# Pairing a minibinder with a strand of a short-chain dehydrogenase

A histidine sits in the target strand that this 63-residue minibinder runs alongside, backbone to backbone. Nearby, a target helix offers valines and an isoleucine to the binder's first helix. The target is a short-chain dehydrogenase from Streptomyces sp. CB02923.

Target sequence: MIEQNEEAHIVNTASLAGLLTGGSLYGATKTAVVSLSETVHLELVEGGRKPRISVLCPGLVDTKIYLSQRNRPARLSDAGTIPPGWSADEARHSFQKFGTRPRTIGNEVVRAIHEERFYVLTHPEYKEHIKHRMDCILTNENPTRLPPPGT

Starting binder: GRKYIEIIVNIELPISEEDMKEIEEVLPEELKKLMNRPDPIAKARLYPKGGMWNIDLVVRAKR

Folding the sequences together gives this model.
Amino acid sequence: MIEQNEEAHIVNTASLAGLLTGGSLYGATKTAVVSLSETVHLELVEGGRKPRISVLCPGLVDTKIYLSQRNRPARLSDAGTIPPGWSADEARHSFQKFGTRPRTIGNEVVRAIHEERFYVLTHPEYKEHIKHRMDCILTNENPTRLPPPGT
Amino acid sequence: GRKYIEIIVNIELPISEEDMKEIEEVLPEELKKLMNRPDPIAKARLYPKGGMWNIDLVVRAKR
Repeated sequence: MIEQNEEAHIVNTASLAGLLTGGSLYGATKTAVVSLSETVHLELVEGGRKPRISVLCPGLVDTKIYLSQRNRPARLSDAGTIPPGWSADEARHSFQKFGTRPRTIGNEVVRAIHEERFYVLTHPEYKEHIKHRMDCILTNENPTRLPPPGT
Repeated sequence: GRKYIEIIVNIELPISEEDMKEIEEVLPEELKKLMNRPDPIAKARLYPKGGMWNIDLVVRAKR
């Protein structure tokens, strides 16, 4: 299919957990999506091929359900856990401040396709967390977690 | 076969079906506009998987 089409753009969903440490099996799976997508992208570009690929790496998405749950931790904790080392109050505050609306996710995907961007990072407040992981690797420090963004 | 422009998107998010439908309602139309071709066709499938909601979307037009 793709080899018969001179123009295509494919978007796969991974997660911020695929770019950070401590995401358990979920994070490991999403890391694989990022890595495989990077490999496909490199092969297409180095082969002079037209199809493009992007990988969407969402963090927490602000939803109407989250806003109605005033005495509970952030919505992500309902589907999984608040990462170890984060207080529930810090996590909740950060999610309320930086949560991304569903429509914004869609708009960022459209923009990424238009601009032919590979990484679709819909939660830029986590860029320092991504950098922190890389810094630990580069300086031979053991992995640590940063607190939630804005705390 | 014939030459096509295609956009193929999977979005997977830990959000409600209602909120995911908000994306499903907007995304196909915006991607059709981006293709800027006559008679674009979009097919979308919304489904739950592993505690998340998924959209699989294909938008297609002739070159």

Every structure here, and the effect of every substitution, comes from computation and not from measurement. Each candidate is built from the best design so far, called the parent, and compared with it. Substitutions are always in the binder.

## The first strand and its flanking loops

What happens with valine in place of Ile5, isoleucine in place of Val9 and aspartate in place of Glu30? Computed binding goes down sharply. In the parent, loop residue 5 rests against target Glu7, strand residue 9 against target Val11, and helix residue 30 against target Val110. The candidate cannot be placed reliably on the target, so no single substitution can be blamed.

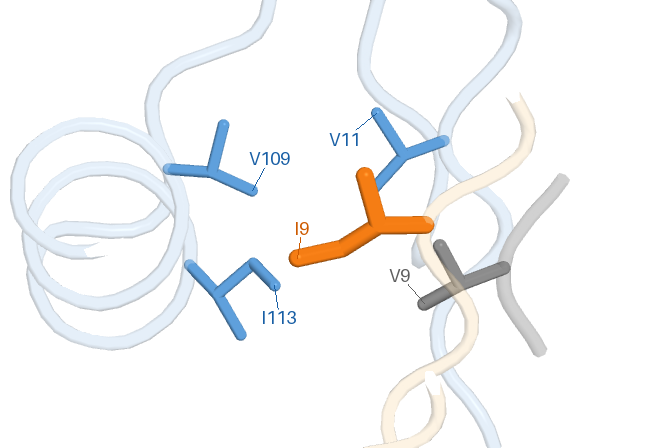
Isoleucine in place of Val9 near target Val11, Val109 and Ile113, with the old side chain gray, the new one orange and target residues blue. Throughout, dashed lines are the polar contacts of just the one model drawn; some don't hold up in repeat predictions, and the text doesn't count them.

How does aspartate in place of Pro14 fare? It is predicted to bind worse, and its position on the target is uncertain. The proline, in the loop after the binder's first strand, only grazes target Leu76. So light a contact does not explain the loss.

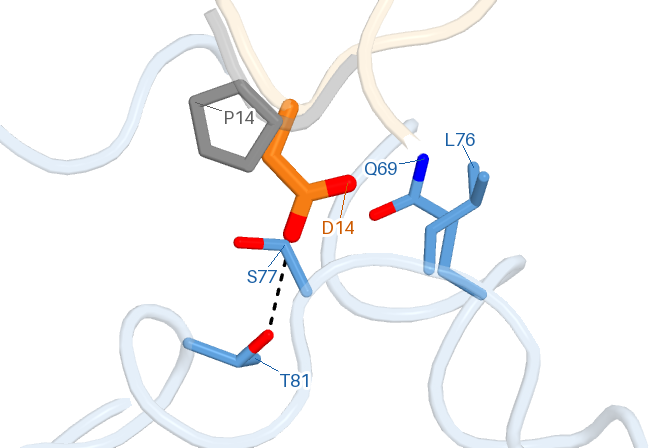
Aspartate in place of Pro14, with target Gln69, Leu76, Ser77 and Thr81.

What about glutamine in place of Tyr4, tyrosine in place of Ile5 and serine in place of Ile8? The set is computed to be strongly unfavorable, with no dependable arrangement of the complex. The parent's Tyr4 brushes target Asn5, Glu6 and Glu7, and its Ile5 leans on that Glu7. Its Ile8 makes backbone hydrogen bonds with target His9 and Val11 while touching Ile10. Serine favors strands less than isoleucine does, which may contribute.

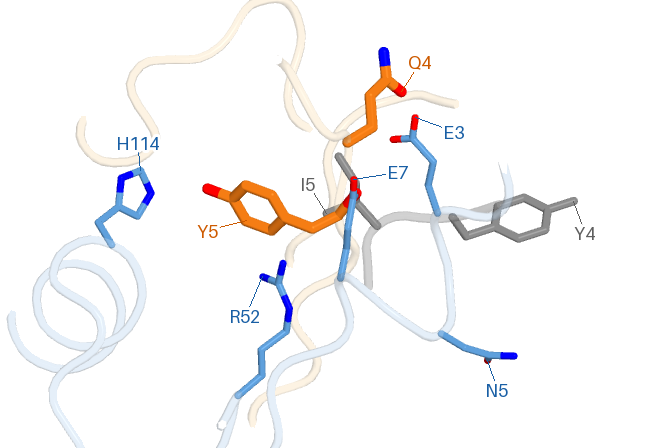
Tyrosine in place of Ile5 and glutamine in place of Tyr4, with target Glu3, Asn5, Glu7, Arg52 and His114.

What does aspartate in place of Ile5 do alone? Computed binding goes up by a large margin, and this candidate becomes the parent. Isoleucine merely lay against target Glu7, whereas aspartate also hydrogen-bonds with its backbone. Binder Arg2 gains a salt bridge with Glu7 and a hydrogen bond to the backbone of target Lys50, although it also nears the like-charged target Arg52. An acid beside a glutamate is no obvious match, so the benefit probably comes from how the whole N-terminal loop settles.

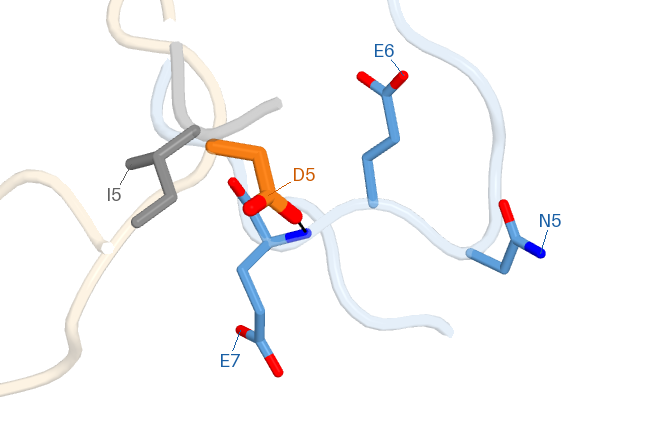
Aspartate in place of Ile5, with target Asn5, Glu6 and Glu7.

## The N-terminal loop and the helix

How does the new parent respond to phenylalanine in place of Tyr4, aspartate in place of Glu22 and leucine in place of Ile23? The candidate is predicted to bind far worse and has no reliable placement. Binder Tyr4 now nestles among target Glu7, Ala8, His9 and Ile113, hydrogen-bonding to His9 and the Ile113 backbone. In the helix, Glu22 skims target Pro102 and Arg103, and Ile23 meets target Pro102 and Ile105. Losing the tyrosine hydroxyl is a plausible cause, though it is not tested alone.

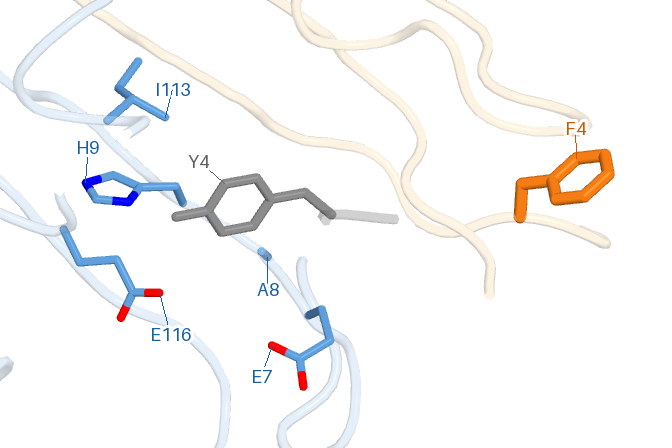
Phenylalanine in place of Tyr4, overlaid on the parent's pose, with target Glu7, Ala8, His9, Ile113 and Glu116.

What follows from lysine in place of Arg2 with aspartate in place of Pro14? Computed binding falls steeply, and the binder's position becomes unclear. The parent's Arg2 forms salt bridges with target Glu7 and Glu116 and reaches the backbone of target Lys50, while its Pro14 touches target Ala79. Either substitution could contribute.

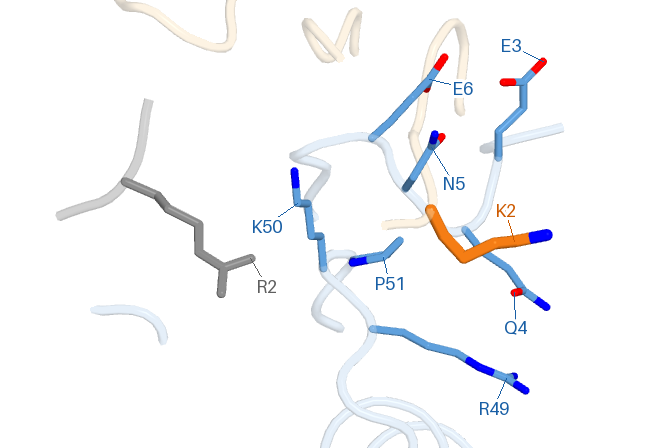
Lysine in place of Arg2, overlaid on the parent's pose, with target Asn5, Glu6, Lys50 and Pro51.

What is the effect of aspartate in place of Ile11, leucine in place of Asp19 and valine in place of Ile23? Together they are computed to be very unfavorable, leaving no trustworthy pose. In the parent, strand residue 11 sits against target Leu56, helix residues 19 and 23 meet target Pro102, and residue 23 also meets target Ile105. A charge facing leucine would be costly, but its share of the loss is unknown.

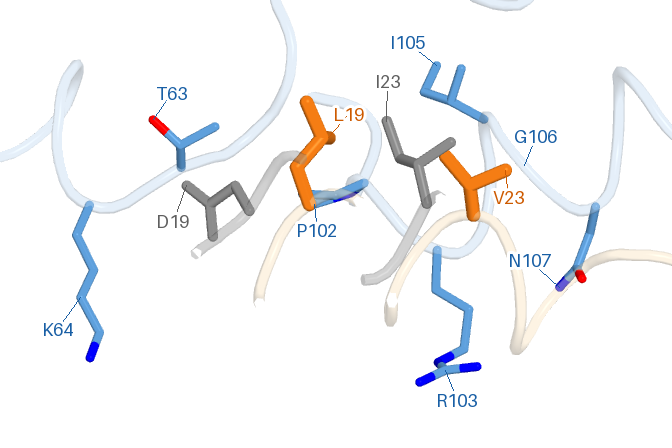
Leucine in place of Asp19 and valine in place of Ile23, overlaid on the parent's pose, with target Thr63, Pro102, Arg103 and Ile105.

What about lysine in place of Arg2 by itself? It is predicted to bind much worse, with no settled pose, so this substitution suffices for a large loss. Lysine keeps the positive charge but lacks arginine's broad guanidinium group, which can donate hydrogen bonds in several directions. That shape probably helps the parent engage target Glu7, Glu116 and the Lys50 backbone at once.

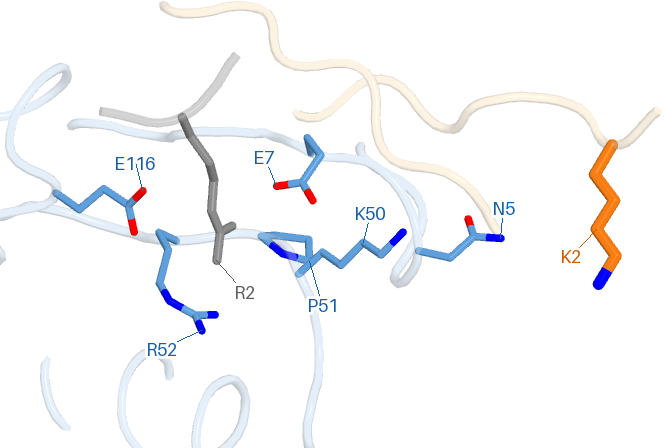
Lysine in place of Arg2, overlaid on the parent's pose, with target Glu7, Lys50, Arg52 and Glu116.

How do isoleucine in place of Arg2, aspartate in place of Glu6 and isoleucine in place of Leu13 fare? Computed binding goes far down, and the complex is poorly defined. Isoleucine cannot make the salt bridges of Arg2, a likely cost given the lysine result. The strand substitutions are harder to judge. The parent's Glu6 pairs with the backbone of target Glu7 and His9 while lying near the target's own Glu6, and its Leu13 contacts target Pro58.

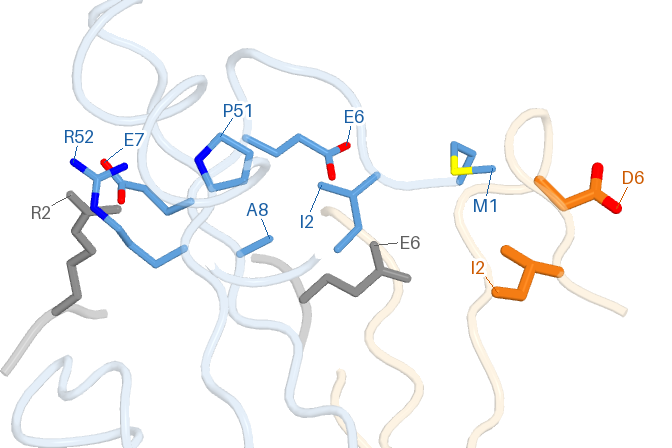
Isoleucine in place of Arg2 and aspartate in place of Glu6, overlaid on the parent's pose, with target Ile2, Glu6, Glu7 and Arg52.

## Along the strand and into the next loop

What comes of leucine in place of Ile7, asparagine in place of Glu12 and valine in place of Leu31? The candidate is predicted to bind far worse, and its placement is unreliable. The parent's Ile7 touches target Ile113, and its helix residue Leu31 touches target Val110. Its Glu12 lies against target Thr13, bonds to it through the backbone and forms a salt bridge with target Lys30. Neutral asparagine cannot keep that bridge, though the altered hydrophobic shapes may matter too.

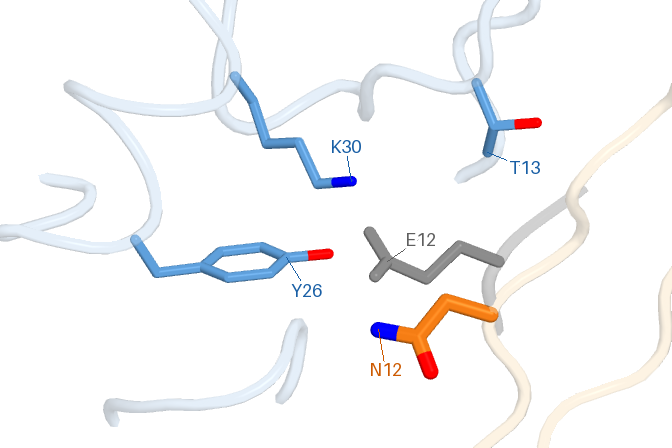
Asparagine in place of Glu12, with target Thr13, Tyr26 and Lys30.

What happens with arginine in place of Pro14 and asparagine in place of Asp19? The pair is computed to be highly unfavorable. Arg14 trades the proline's contact with target Ala79 for a hydrogen bond to target Thr81. Asn19 stays against target Pro102 and adds a hydrogen bond to target Asp62. Far away, however, binder Arg2 loses its links to target Glu7 and Lys50, and binder Tyr4 loses its bond to target His9. These losses appear to outweigh the local gains.

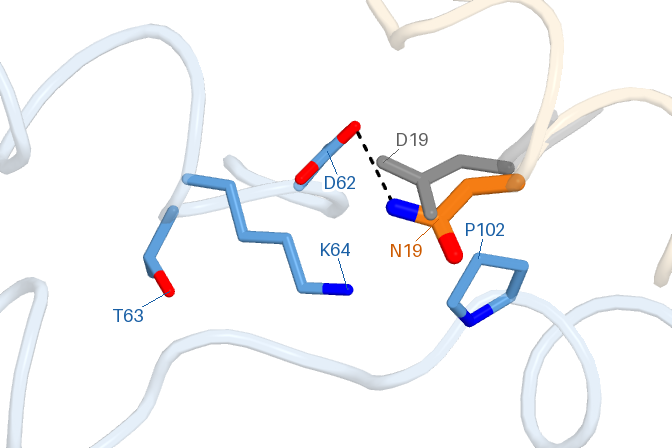
Asparagine in place of Asp19, with target Asp62, Thr63, Lys64 and Pro102.

How about leucine in place of Glu6, aspartate in place of Pro14 and alanine in place of Pro28? Computed binding goes up, and all three are carried forward. Leu6 keeps the backbone pairing with target Glu7 and His9, removes a negative charge near target Glu6 and lies against target Ile2 and Ala8. Binder Arg60 gains a salt bridge with target Glu6, while binder Glu25 loses one with target Arg103. Asp14 only brushes target Thr81, and helix position 28 has no lasting target contact before or after. Leucine is the likeliest contributor, since Asp14 alone was unfavorable in the starting design, but it is not isolated.

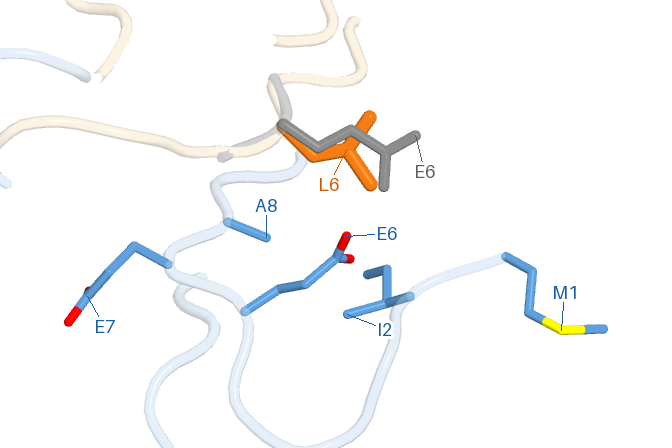
Leucine in place of Glu6, with target Met1, Ile2, Glu6, Glu7 and Ala8.

What do leucine in place of Ile8 and lysine in place of Glu22 do? Computed binding stays about the same, and the parent is retained. Leu8 preserves the backbone bonds to target His9 and Val11 and adds contact with target Ile10. Lys22 still touches target Arg103 but gives up the glutamate's salt bridge with it. Either both effects are small or they cancel.

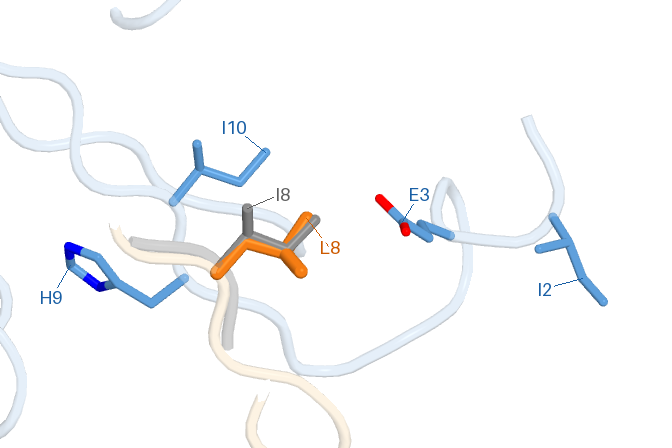
Leucine in place of Ile8, with target Ile2, Glu3, His9 and Ile10.

## The helix face, strand and loops

What is the result of serine in place of Asp19 and tyrosine in place of Leu27? This candidate is predicted to bind worse. Ser19 keeps contact with target Pro102 but not Thr63. Tyr27 covers target Gly106 and Val109, as leucine did, and also reaches Val110. Binder Glu25 regains its bridge to target Arg103, but binder Ile15 leaves target Thr63, binder Ile23 leaves target Ile105, and binder Asp5 loses a hydrogen bond to target Glu7. The bulkier ring may shift the helix, though serine could also be responsible.

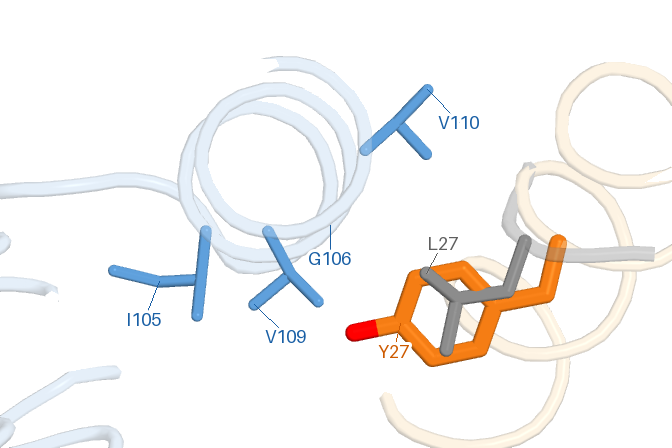
Tyrosine in place of Leu27, with target Ile105, Gly106, Val109 and Val110.

How does asparagine in place of Lys3 fare? Predicted binding is essentially unchanged, so the parent stays. Both side chains only graze target Glu7, which suggests that this loop position needs no charge. Binder Ile15 picks up contact with target Pro102, to no evident benefit.

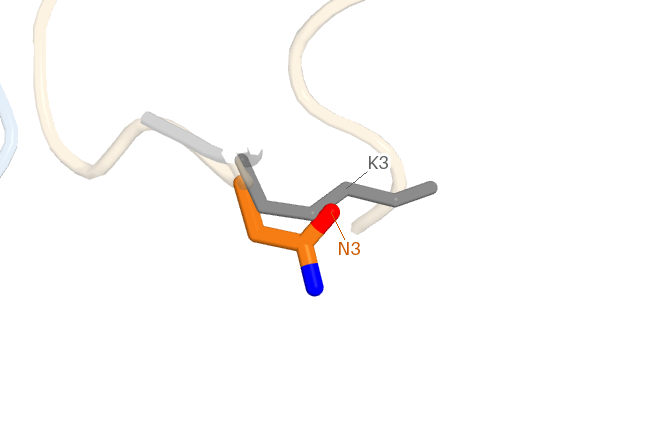
Asparagine in place of Lys3, with no target residue close enough to draw.

What about valine in place of Ile8? It is computed to be roughly neutral and is not kept. The backbone bonds to target His9 and Val11 persist, and binder Ile15 again reaches target Pro102. Valine suits a strand well, and the backbone seems to do most of the work here.

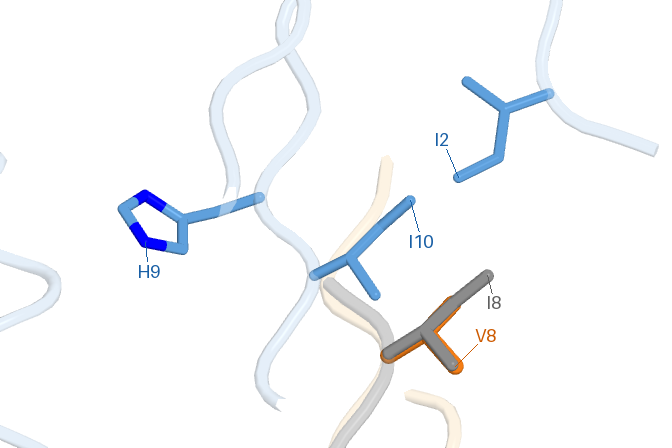
Valine in place of Ile8, with target Ile2, His9 and Ile10.

What follows from arginine in place of Lys3 with leucine in place of Ile15? The candidate is predicted to bind better, and both substitutions are kept. Arg3, like lysine, scarcely meets target Glu7. Loop residue Leu15 stays on target Val61 and exchanges Thr63 for Thr100. Binder Arg2 gains a backbone bond with target His114, and binder Leu13 reaches target Ile105. Against this, binder Asp14 nears the like-charged target Asp62, and binder Asp5 loses a hydrogen bond to target Glu7. A better-seated loop around Leu15 is plausible, but the two substitutions are not separated.

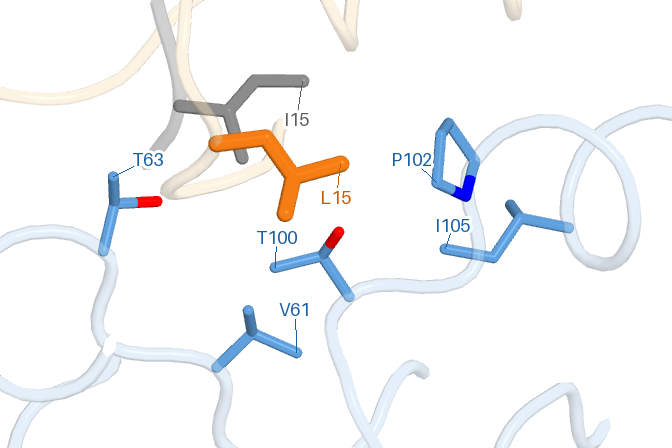
Leucine in place of Ile15, with target Val61, Thr63, Thr100, Pro102 and Ile105.

## The whole interface

That candidate is the best overall, predicted to bind far better than the start through a confidently modelled interface. It carries Arg3, Asp5, Leu6, Asp14, Leu15 and Ala28.

Final binder: GRRYDLIIVNIELDLSEEDMKEIEEVLAEELKKLMNRPDPIAKARLYPKGGMWNIDLVVRAKR

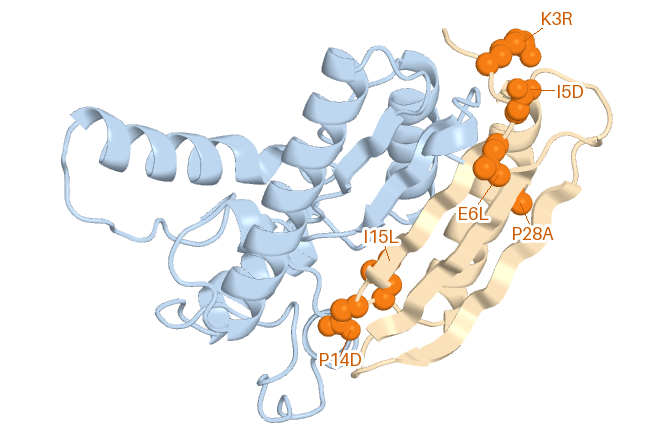
The final complex, with the target pale blue, the binder pale orange and side chains that differ from the start as orange spheres.

The predictions favor a binder strand paired with the target from Glu7 to Thr13, anchored by the N-terminal loop. The firmest evidence is for binder Asp5 and for Arg2, which bridges target Glu7 and Glu116. Evidence from combined substitutions also favors binder Tyr4 beside target His9, leucine at position 6, a hydrophobic residue 11 against target Leu56, and Glu12 facing target Lys30. Binder Leu15 suits target Val61, while Ile23, Leu27 and Leu31 line the target helix from Pro102 to Ile113.

Binder position 3 appears to tolerate varied polar side chains, and position 8 branched hydrophobic ones. The predictions argue against replacing Arg2, even with lysine, and more tentatively against an acid at position 6, a charge at 11, a bulky ring at 27, or new hydrogen bonds won at the expense of the N-terminal anchor.